The target is steroid delta-isomerase from Saccharopolyspora terrae, possibly just one domain of it. The site spans helices, strands and loops, mixing hydrophobic side chains with acidic ones.

Target sequence: MLDYAAPQHFPRASAPMNDVMERYIANINDPDPEFAATAFADSYTGEDPVGTGLLELTRQGSMFDLDLFDVPFTPKKAELIAPVRTTFANSAAMAFTFWAEVDGREITIDIIDVMTFDADGKIVHIDAHWGVNTIRLVD

Starting nanobody (VHH): EVQLVESGGGLVQAGGSLRLSCAASGSISSVNLVGWYRQAPGKQRVVVASISSGGTIKYSNSVKGRFTISRDNAKNTVYLQMNSLKPEDTAVYYCWLLAWFGVEYWGQGTQVTVSS

A model of the two together, with the target as the first chain:
């Protein structure tokens, strides 16, 4: 076995990021009322999609935050395209397809999320990569 | 500015019914989950019922068959019909929603007291 994964060559991540990322997808499909408290830090940031501006969020929402989530589509499901990609740091990425309904029509969006975690394995940052070229109308 | 305002609480005898309403000042049609929690005196806040954006409904075992959650997206309102009430249902009931990115919003709570 090669030694390149030994702690002295690569920093060892302290958080079980794979399970949190998989739970994020599972929560889209079958929402769990306890998910937020177990997955997110008290304060965190995000950009969704990347390029639209940094969101500064708290798990206990403020009066202005909900307008950021008032979008014209209704989530239906999400599916991983490939296994979660973890790193030697407290960061992980996943590629997934997101299904939603807009005005009675179903769409998909192919998304890559890159997440950063604190030492307790809580999400502290999300970059969601998607754009016009990853949106498709489903027949 | 979003607020969640509960109403419909009060004092009721065991076996009676109450209907709780939660009016949101913003749209709830696209949020991940909406529902109700309750907190009995000296206890932790626990989930009672929830309804997802896709329409999936879940109840705690202690209220199944007695409570019904529903939503009216046109009015941005969530309801909890509570039938066959028992003294153990006495609690503050909180409207709650889970938006995207795990952001939670809580109402102020409404007291339900069930006398024996």
């Amino acid at each position: 076995m090669l030694d390149y994964a030994a702690p002295q060559h690569f920093p060892r991540a302290s958080a079980p990021m794979n399970d949190v990322m998989e739970r994020y997808i599972a929560n889209i499909n079958d929402p769990d009322p306890e998910f937020a408290a177990t997955a997110f830090a008290d304060s965190y940031t995000g950009e969704d999609p990347v390029g639209t501006g940094l969101l500064e969020l708290t798990r206990q929402g403020s009066m202005f935050d909900l307008d950021l989530f008032d979008v014209p589509f209704t989530p239906k499901k999400a599916e991983l395209i490939a296994p979660v990609r973890t790193t030697f740091a407290n960061s992980a990425a996943m590629a997934f397809t997101f299904w939603a309904e807009v005005d009675g029509r179903e769409i998909t969006i192919d998304i890559i999320d890159v997440m950063t975690f604190d030492a307790d394995g809580k999400i502290v940052h999300i970059d969601a990569h998607w754009g016009v070229n990853t949106i498709r109308l489903v027949d | 500015e979003v607020q969640l305002v509960e109403s419909g609480g009060g004092l009721v005898q065991a076996g009676g019914s109450l209907r709780l309403s939660c009016a949101a000042s913003g749209s709830i049609s696209s949020v991940n989950l909406v529902g109700w929690y309750r907190q009995a005196p000296g206890k932790q806040r626990v989930v009672v019922a929830s309804i997802s954006s896709g329409g999936t409904i879940k109840y705690s075992n202690s209220v199944k068959g007695r409570f019904t959650i529903s939503r009216d997206n046109a009015k941005n309102t969530v309801y909890l019909q509570m039938n066959s009430l028992k003294p153990e249902d006495t609690a503050v009931y909180y409207c709650w929603l889970l938006a995207w990115f795990g952001v939670e919003y809580w109402g102020q709570g409404t007291q339900v007291t069930v006398s024996s």

All structures and changes in binding here are predictions, not measurements. Numbering runs sequentially along each chain rather than following an antibody scheme.

At the start, the binder's L33, Y37, V47, S52 and W96 gather around target P31 and P33, while its K58 pairs with target D30. In CDR3, W100 and F101 meet largely hydrophobic surfaces, and E104 and Y105 follow the target's R59 to L66 stretch. This design is the first baseline, meaning the best so far, on which each step builds.

The first step, N32L paired with L98I and written here as N32->L and L98->I, is expected to help. In CDR1, the new leucine rests on target P75, where the asparagine lay against P31, and binder S53 also reaches P75. In CDR3, L98 only grazed target N27, D32 and A36, whereas isoleucine settles against P33. Both edits put nonpolar carbon against a proline ring, so either could be responsible. Both enter the baseline.

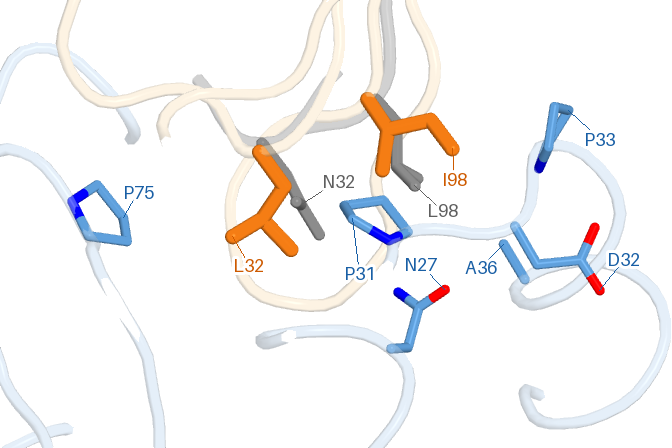
N32->L and L98->I near target P31, P33 and P75, with old side chains gray, new ones orange and target residues blue. Throughout, dashed lines are the polar contacts of just the one model drawn; the text counts only contacts that most of the models share.

Next, L32->V with Y105->S makes the design less likely to bind, by the model. The shorter valine trades target P75 for P31. The CDR3 tyrosine covered target G61, S62, D65 and L66 and hydrogen-bonded to the D65 backbone, while serine only skims that loop. Two binder residues, S30 and A99, also lose target F69. Reduced coverage is a plausible cause, and neither edit is kept.

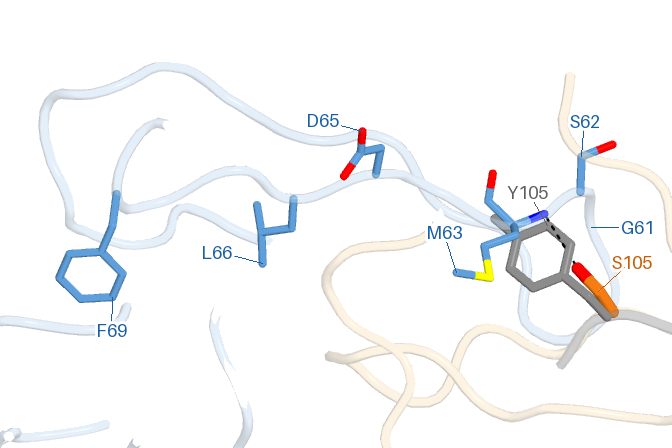
Y105->S beside target G61, S62, D65 and L66.

Combining L33->W and Y105->I is expected to hurt. In CDR1, tryptophan reaches target N29 and the I28 backbone, but gives up P33, one of the prolines that leucine bridged. Isoleucine at 105 holds target G61 and S62 without D65 or L66, suggesting that hydrophobicity alone does not replace the ring. The baseline stands.

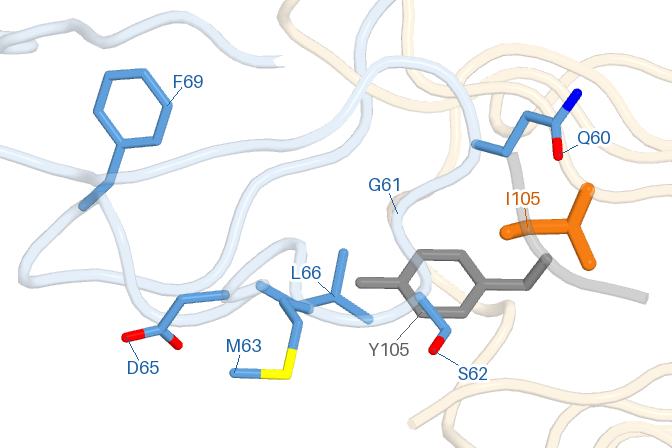
Y105->I with target G61, S62, D65 and L66.

With A99->Y and G102->M, both in CDR3, the model finds binding less likely. Alanine fitted against target F69, whereas tyrosine merely brushes V71. Methionine reaches target Y24, N27, F35 and F40, far more than glycine did, but binder I98 loses target P33. The extra bulk may disturb how the loop sits, and both edits are dropped.

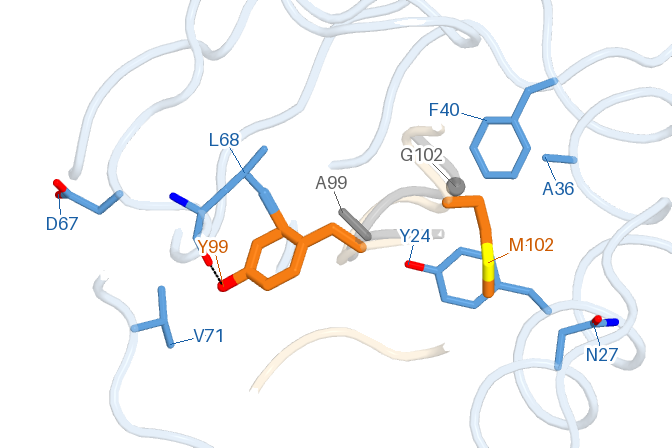
G102->M and A99->Y among target Y24, N27, F40 and V71.

The pair V31->I and S52->R is expected to hurt badly. Binder V31 had no consistent partner, while S52 in CDR2 lay against target P31. Arginine may be too large for that spot, but the variant cannot be placed reliably, so there are no new contacts to test the idea. The baseline is unchanged.

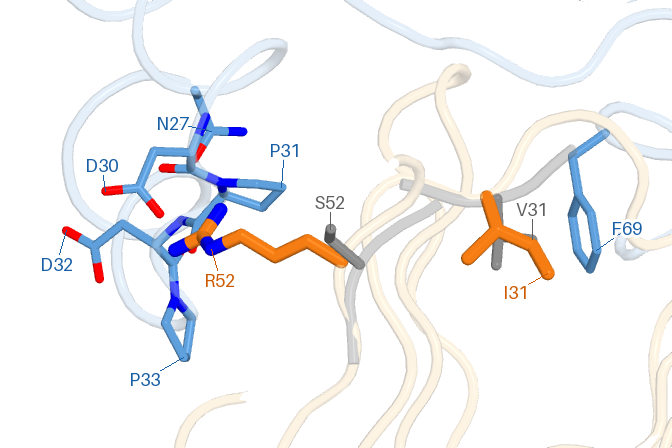
S52->R and V31->I laid onto the earlier design's pose, near target D30, P31 and P33.

G102->E together with Y105->R lowers the modelled likelihood of binding. Glutamate adds a hydrogen bond to target N27 and meets F35, A36 and F40. Arginine forms a salt bridge with target D65 but lacks tyrosine's contacts with S62 and L66. The new polar pairings may not repay losing the ring and placing a charge beside phenylalanines. Neither edit stays.

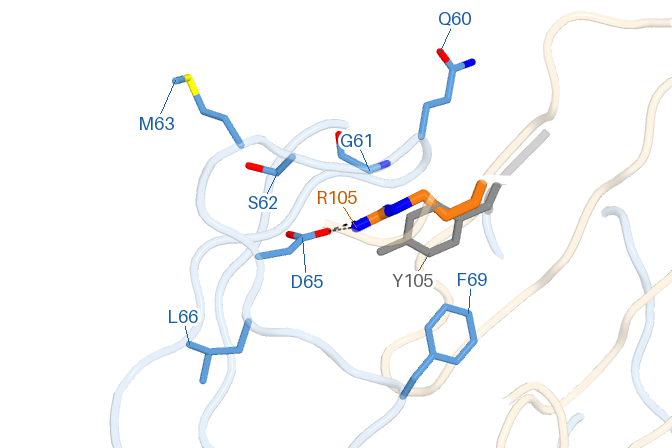
Y105->R alongside target G61, S62, D65 and L66.

After L32->W and F101->I, the design is far less likely to bind, by the model. Tryptophan retains target P75 and adds I28. Isoleucine keeps the backbone hydrogen bond to target Y44, but its side chain leaves D48, L55, L57 and I126 for Y24, I28, F35 and F40. Binder L33 and S52 each lose a proline contact too, so the rearrangement seems costly. Both edits are discarded.

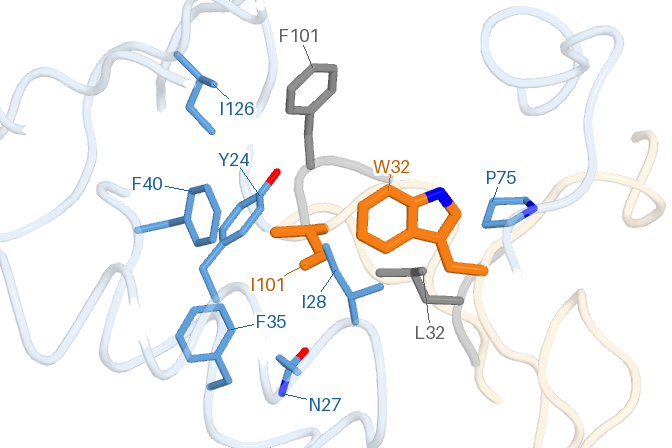
F101->I and L32->W amid target Y24, I28, F35, F40 and P75.

Two CDR1 edits, S29->R and L33->P, are expected to hurt a great deal. Arginine exchanges serine's backbone hydrogen bond to target T74 for a salt bridge with D67 and contacts at D70 and V71. The new proline touches target P31 but not P33, and may constrain the CDR1 backbone. The whole binder shifts, and its S53 loses a hydrogen bond to target P75. The baseline holds.

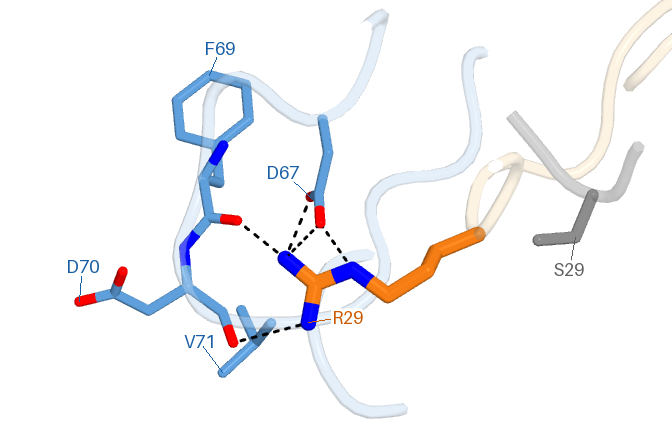
S29->R near target D67, D70 and V71, with the old binder laid onto the new pose.

The model rates S53->P plus F101->L as less likely to bind. Proline has no hydroxyl or backbone NH to donate, and it meets target T74 in place of serine's hydrogen bond to P75. Leucine preserves the backbone bond to target Y44, but of phenylalanine's other partners it keeps only L57, probably for lack of reach. Neither is adopted.

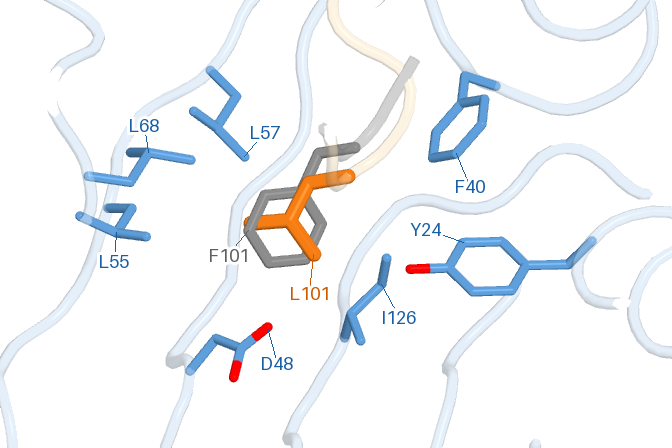
F101->L with target D48, L55, L57 and I126.

Making L32->A and W100->N is expected to hurt severely. In the baseline, leucine contacts target P75, and tryptophan spans I28, P75 and F98. Both replacements remove much of the hydrophobic surface facing that patch. This is a likely explanation, although the model gives no dependable arrangement for the variant. The pair is dropped.

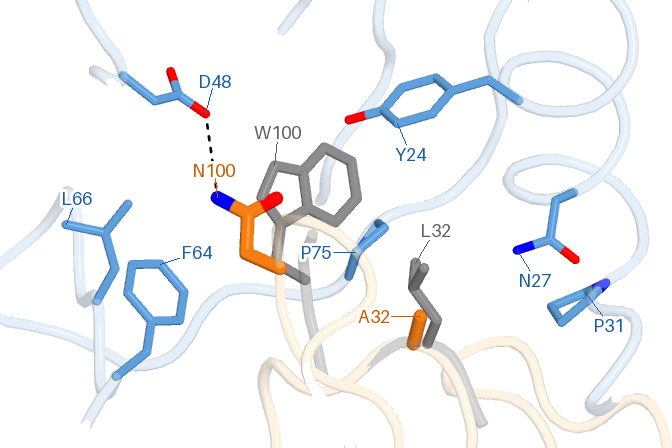
W100->N and L32->A with target Y24, N27, P31 and P75.

W96->Q with Y105->R leaves the design less likely to bind, by the model. Tryptophan lay against target P33, a typical aromatic and proline pairing, which glutamine hardly reaches. Arginine this time makes no salt bridge and only glances off target Q60, G61 and F64. Two flat rings have become flexible polar chains with little to hold, and the baseline stays.

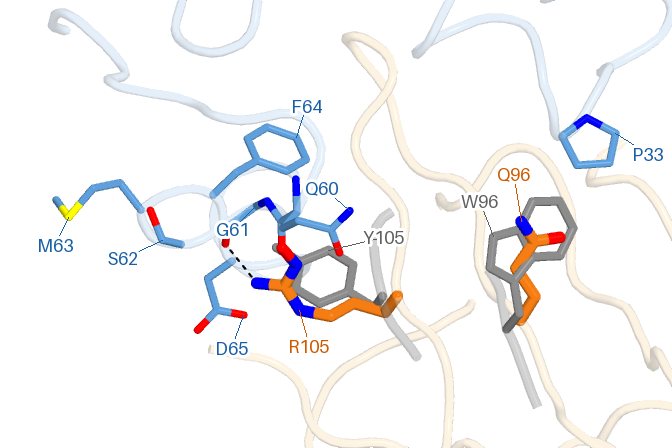
Y105->R and W96->Q near target P33, Q60, G61 and F64.

The next step, G54->V with Y105->F, is expected to help. In CDR2, glycine scarcely met target P75, while valine leans on K76, presumably along its hydrocarbon stem. Phenylalanine contacts target G61 and F69, giving up tyrosine's hydrogen bond to the D65 backbone. Binder S30 also loses its bond to target F69. The new nonpolar contacts may outweigh those losses, though neither edit can be credited alone. Both join the baseline.

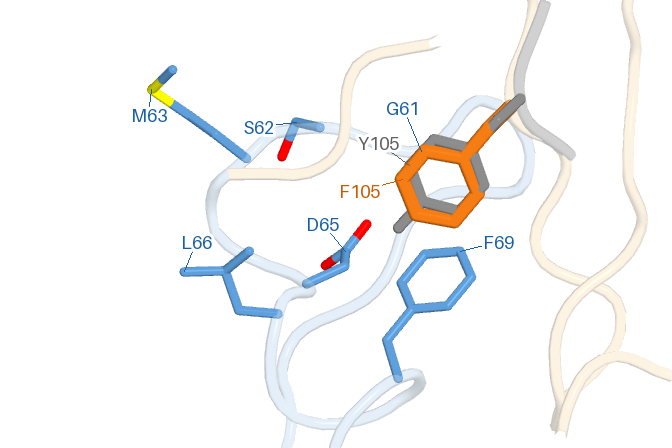
Y105->F beside target G61, D65, L66 and F69.

By the model, L33->I with K58->F makes binding much less likely. Leucine bridged target P31 and P33, and the CDR2 lysine formed a salt bridge with D30. Phenylalanine cannot supply that charge, and isoleucine's branching may suit the prolines less well. Without a trustworthy pose these remain guesses. Neither edit carries forward.

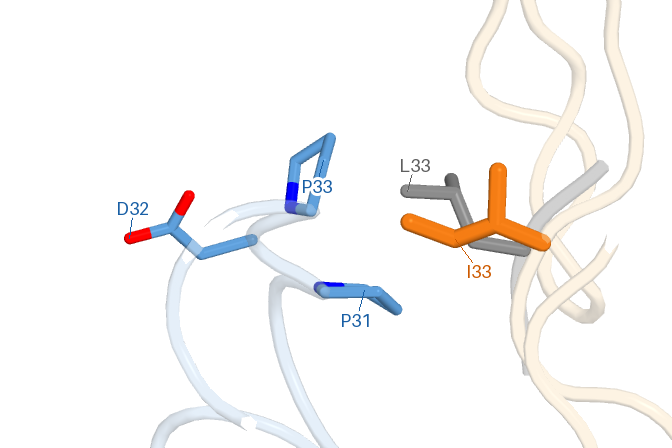
L33->I next to target P31, D32 and P33.

L33->R and V103->T together are expected to hurt greatly. One puts a charge where leucine met target P31 and P33, and the other puts a hydroxyl where the CDR3 valine met target L57. Polarity probably suits neither surface, but the model settles on no reliable complex. The baseline remains.

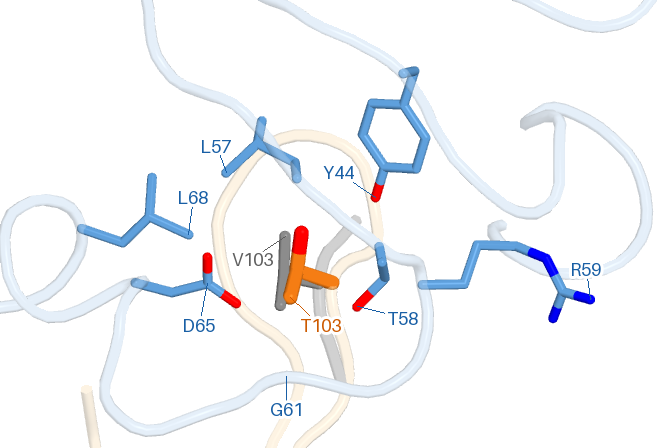
V103->T laid onto the earlier design's pose, near target Y44, L57 and R59.

With V54->I and L97->E, the design is less likely to bind, by the model. Isoleucine contacts target K76 just as valine did, and CDR3 position 97 has no stable partner before or after, so the local contacts do not explain the result. Elsewhere, binder S29, I98 and E104 lose their links to target T74, P33 and G61, respectively. Both edits are set aside.

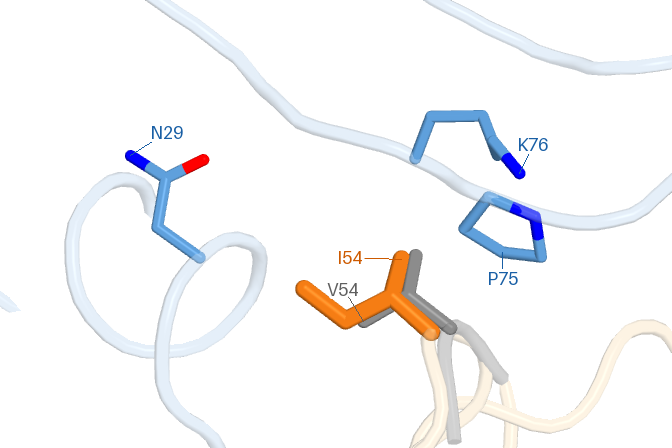
V54->I with target N29, P75 and K76.

In CDR3, I98->Q plus F101->M is expected to help. Glutamine replaces isoleucine's contact with target P33 by hydrogen bonds to N27 and the D32 backbone, putting its amide to use. Methionine loses target L55 but keeps D48, L57, I126 and the backbone bond to Y44. Its long, unbranched chain may follow this surface better than leucine or isoleucine did. Binder Y37 also gains a bond to the target P33 backbone. The edits share the credit and enter the baseline.

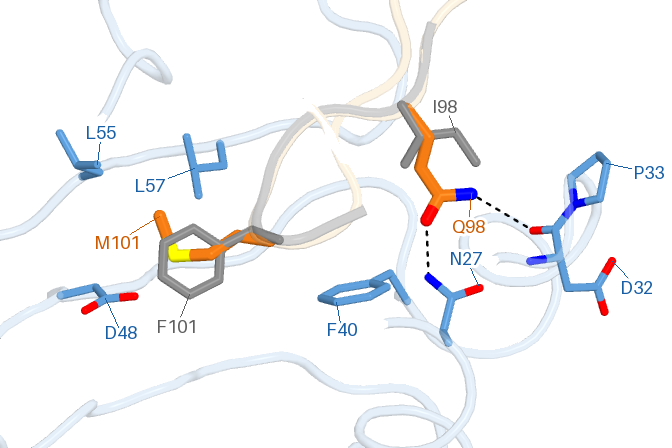
F101->M and I98->Q among target N27, D32, P33, D48 and L57.

A99->H combined with E104->L reduces the modelled chance of binding. Histidine finds no lasting partner where alanine touched target F69. Leucine lies against target R59, but glutamate's contact with A36 and its backbone pairing with R59 and G61 disappear. Losing main-chain bonds through side-chain edits suggests that CDR3 sits differently. Neither edit is retained.

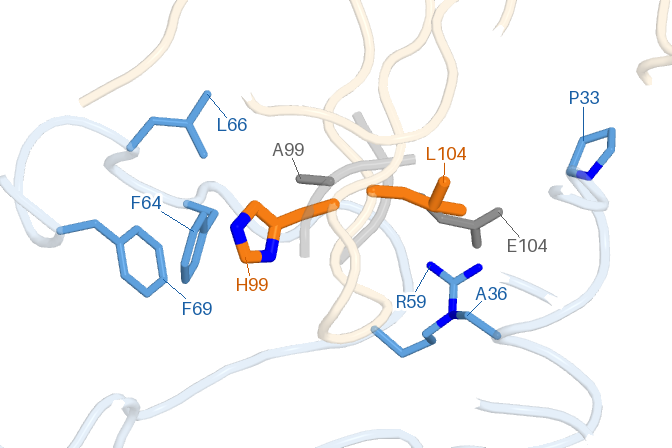
E104->L and A99->H near target A36, R59 and F69.

V103->N with F105->R is expected to hurt. In the current baseline, both original residues contact target F64 and F69, and the phenylalanine also covers G61 and L66. Asparagine instead makes a backbone hydrogen bond to target Y44, while arginine just grazes G61. Breaking up that hydrophobic cluster probably costs more than the new bond returns, and the edits are dropped.

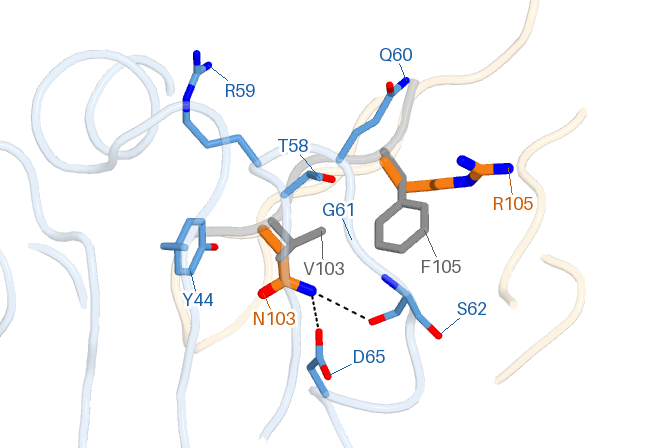
V103->N and F105->R with target Y44, R59 and G61.

The best design overall carries N32->L, G54->V, L98->Q (by way of isoleucine), F101->M and Y105->F. By the model, it is far more likely to bind than the start, and its interface is predicted with confidence.

Final sequence: EVQLVESGGGLVQAGGSLRLSCAASGSISSVLLVGWYRQAPGKQRVVVASISSVGTIKYSNSVKGRFTISRDNAKNTVYLQMNSLKPEDTAVYYCWLQAWMGVEFWGQGTQVTVSS

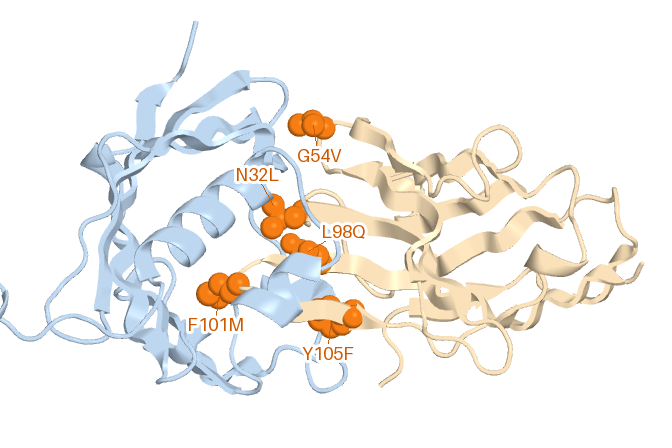
The final complex, with the target pale blue, the binder pale orange and side chains that differ from the start as orange spheres.

For this target, the predictions favor a CDR3 with large hydrophobic side chains at particular places: tryptophan at 100 against target I28, P75 and F98, methionine or phenylalanine at 101 reaching target L57 and I126, and an aromatic ring at 105. In the final design, that ring joins binder V103 against target F64 and F69. Binder positions 99 and 102 appear best left small. Polar bonds complete the fit, from binder Q98 to target N27 and D32, and from the CDR3 backbone to target Y44, R59 and G61.

Around the target's prolines, the model prefers binder L32 at P75, L33 across P31 and P33, and W96 at P33. In CDR2, it favors small serines at 52 and 53, valine at 54 beside target K76, and a positive charge at 58 opposite target D30.

The predictions argue against adding bulk at binder 99 or 102, using branched aliphatic residues at 101, replacing L33, or making 96, 100, 103 or 105 strongly polar, even when a new hydrogen bond or salt bridge appears. Because the edits all come in pairs, each of these single-position preferences is an inference.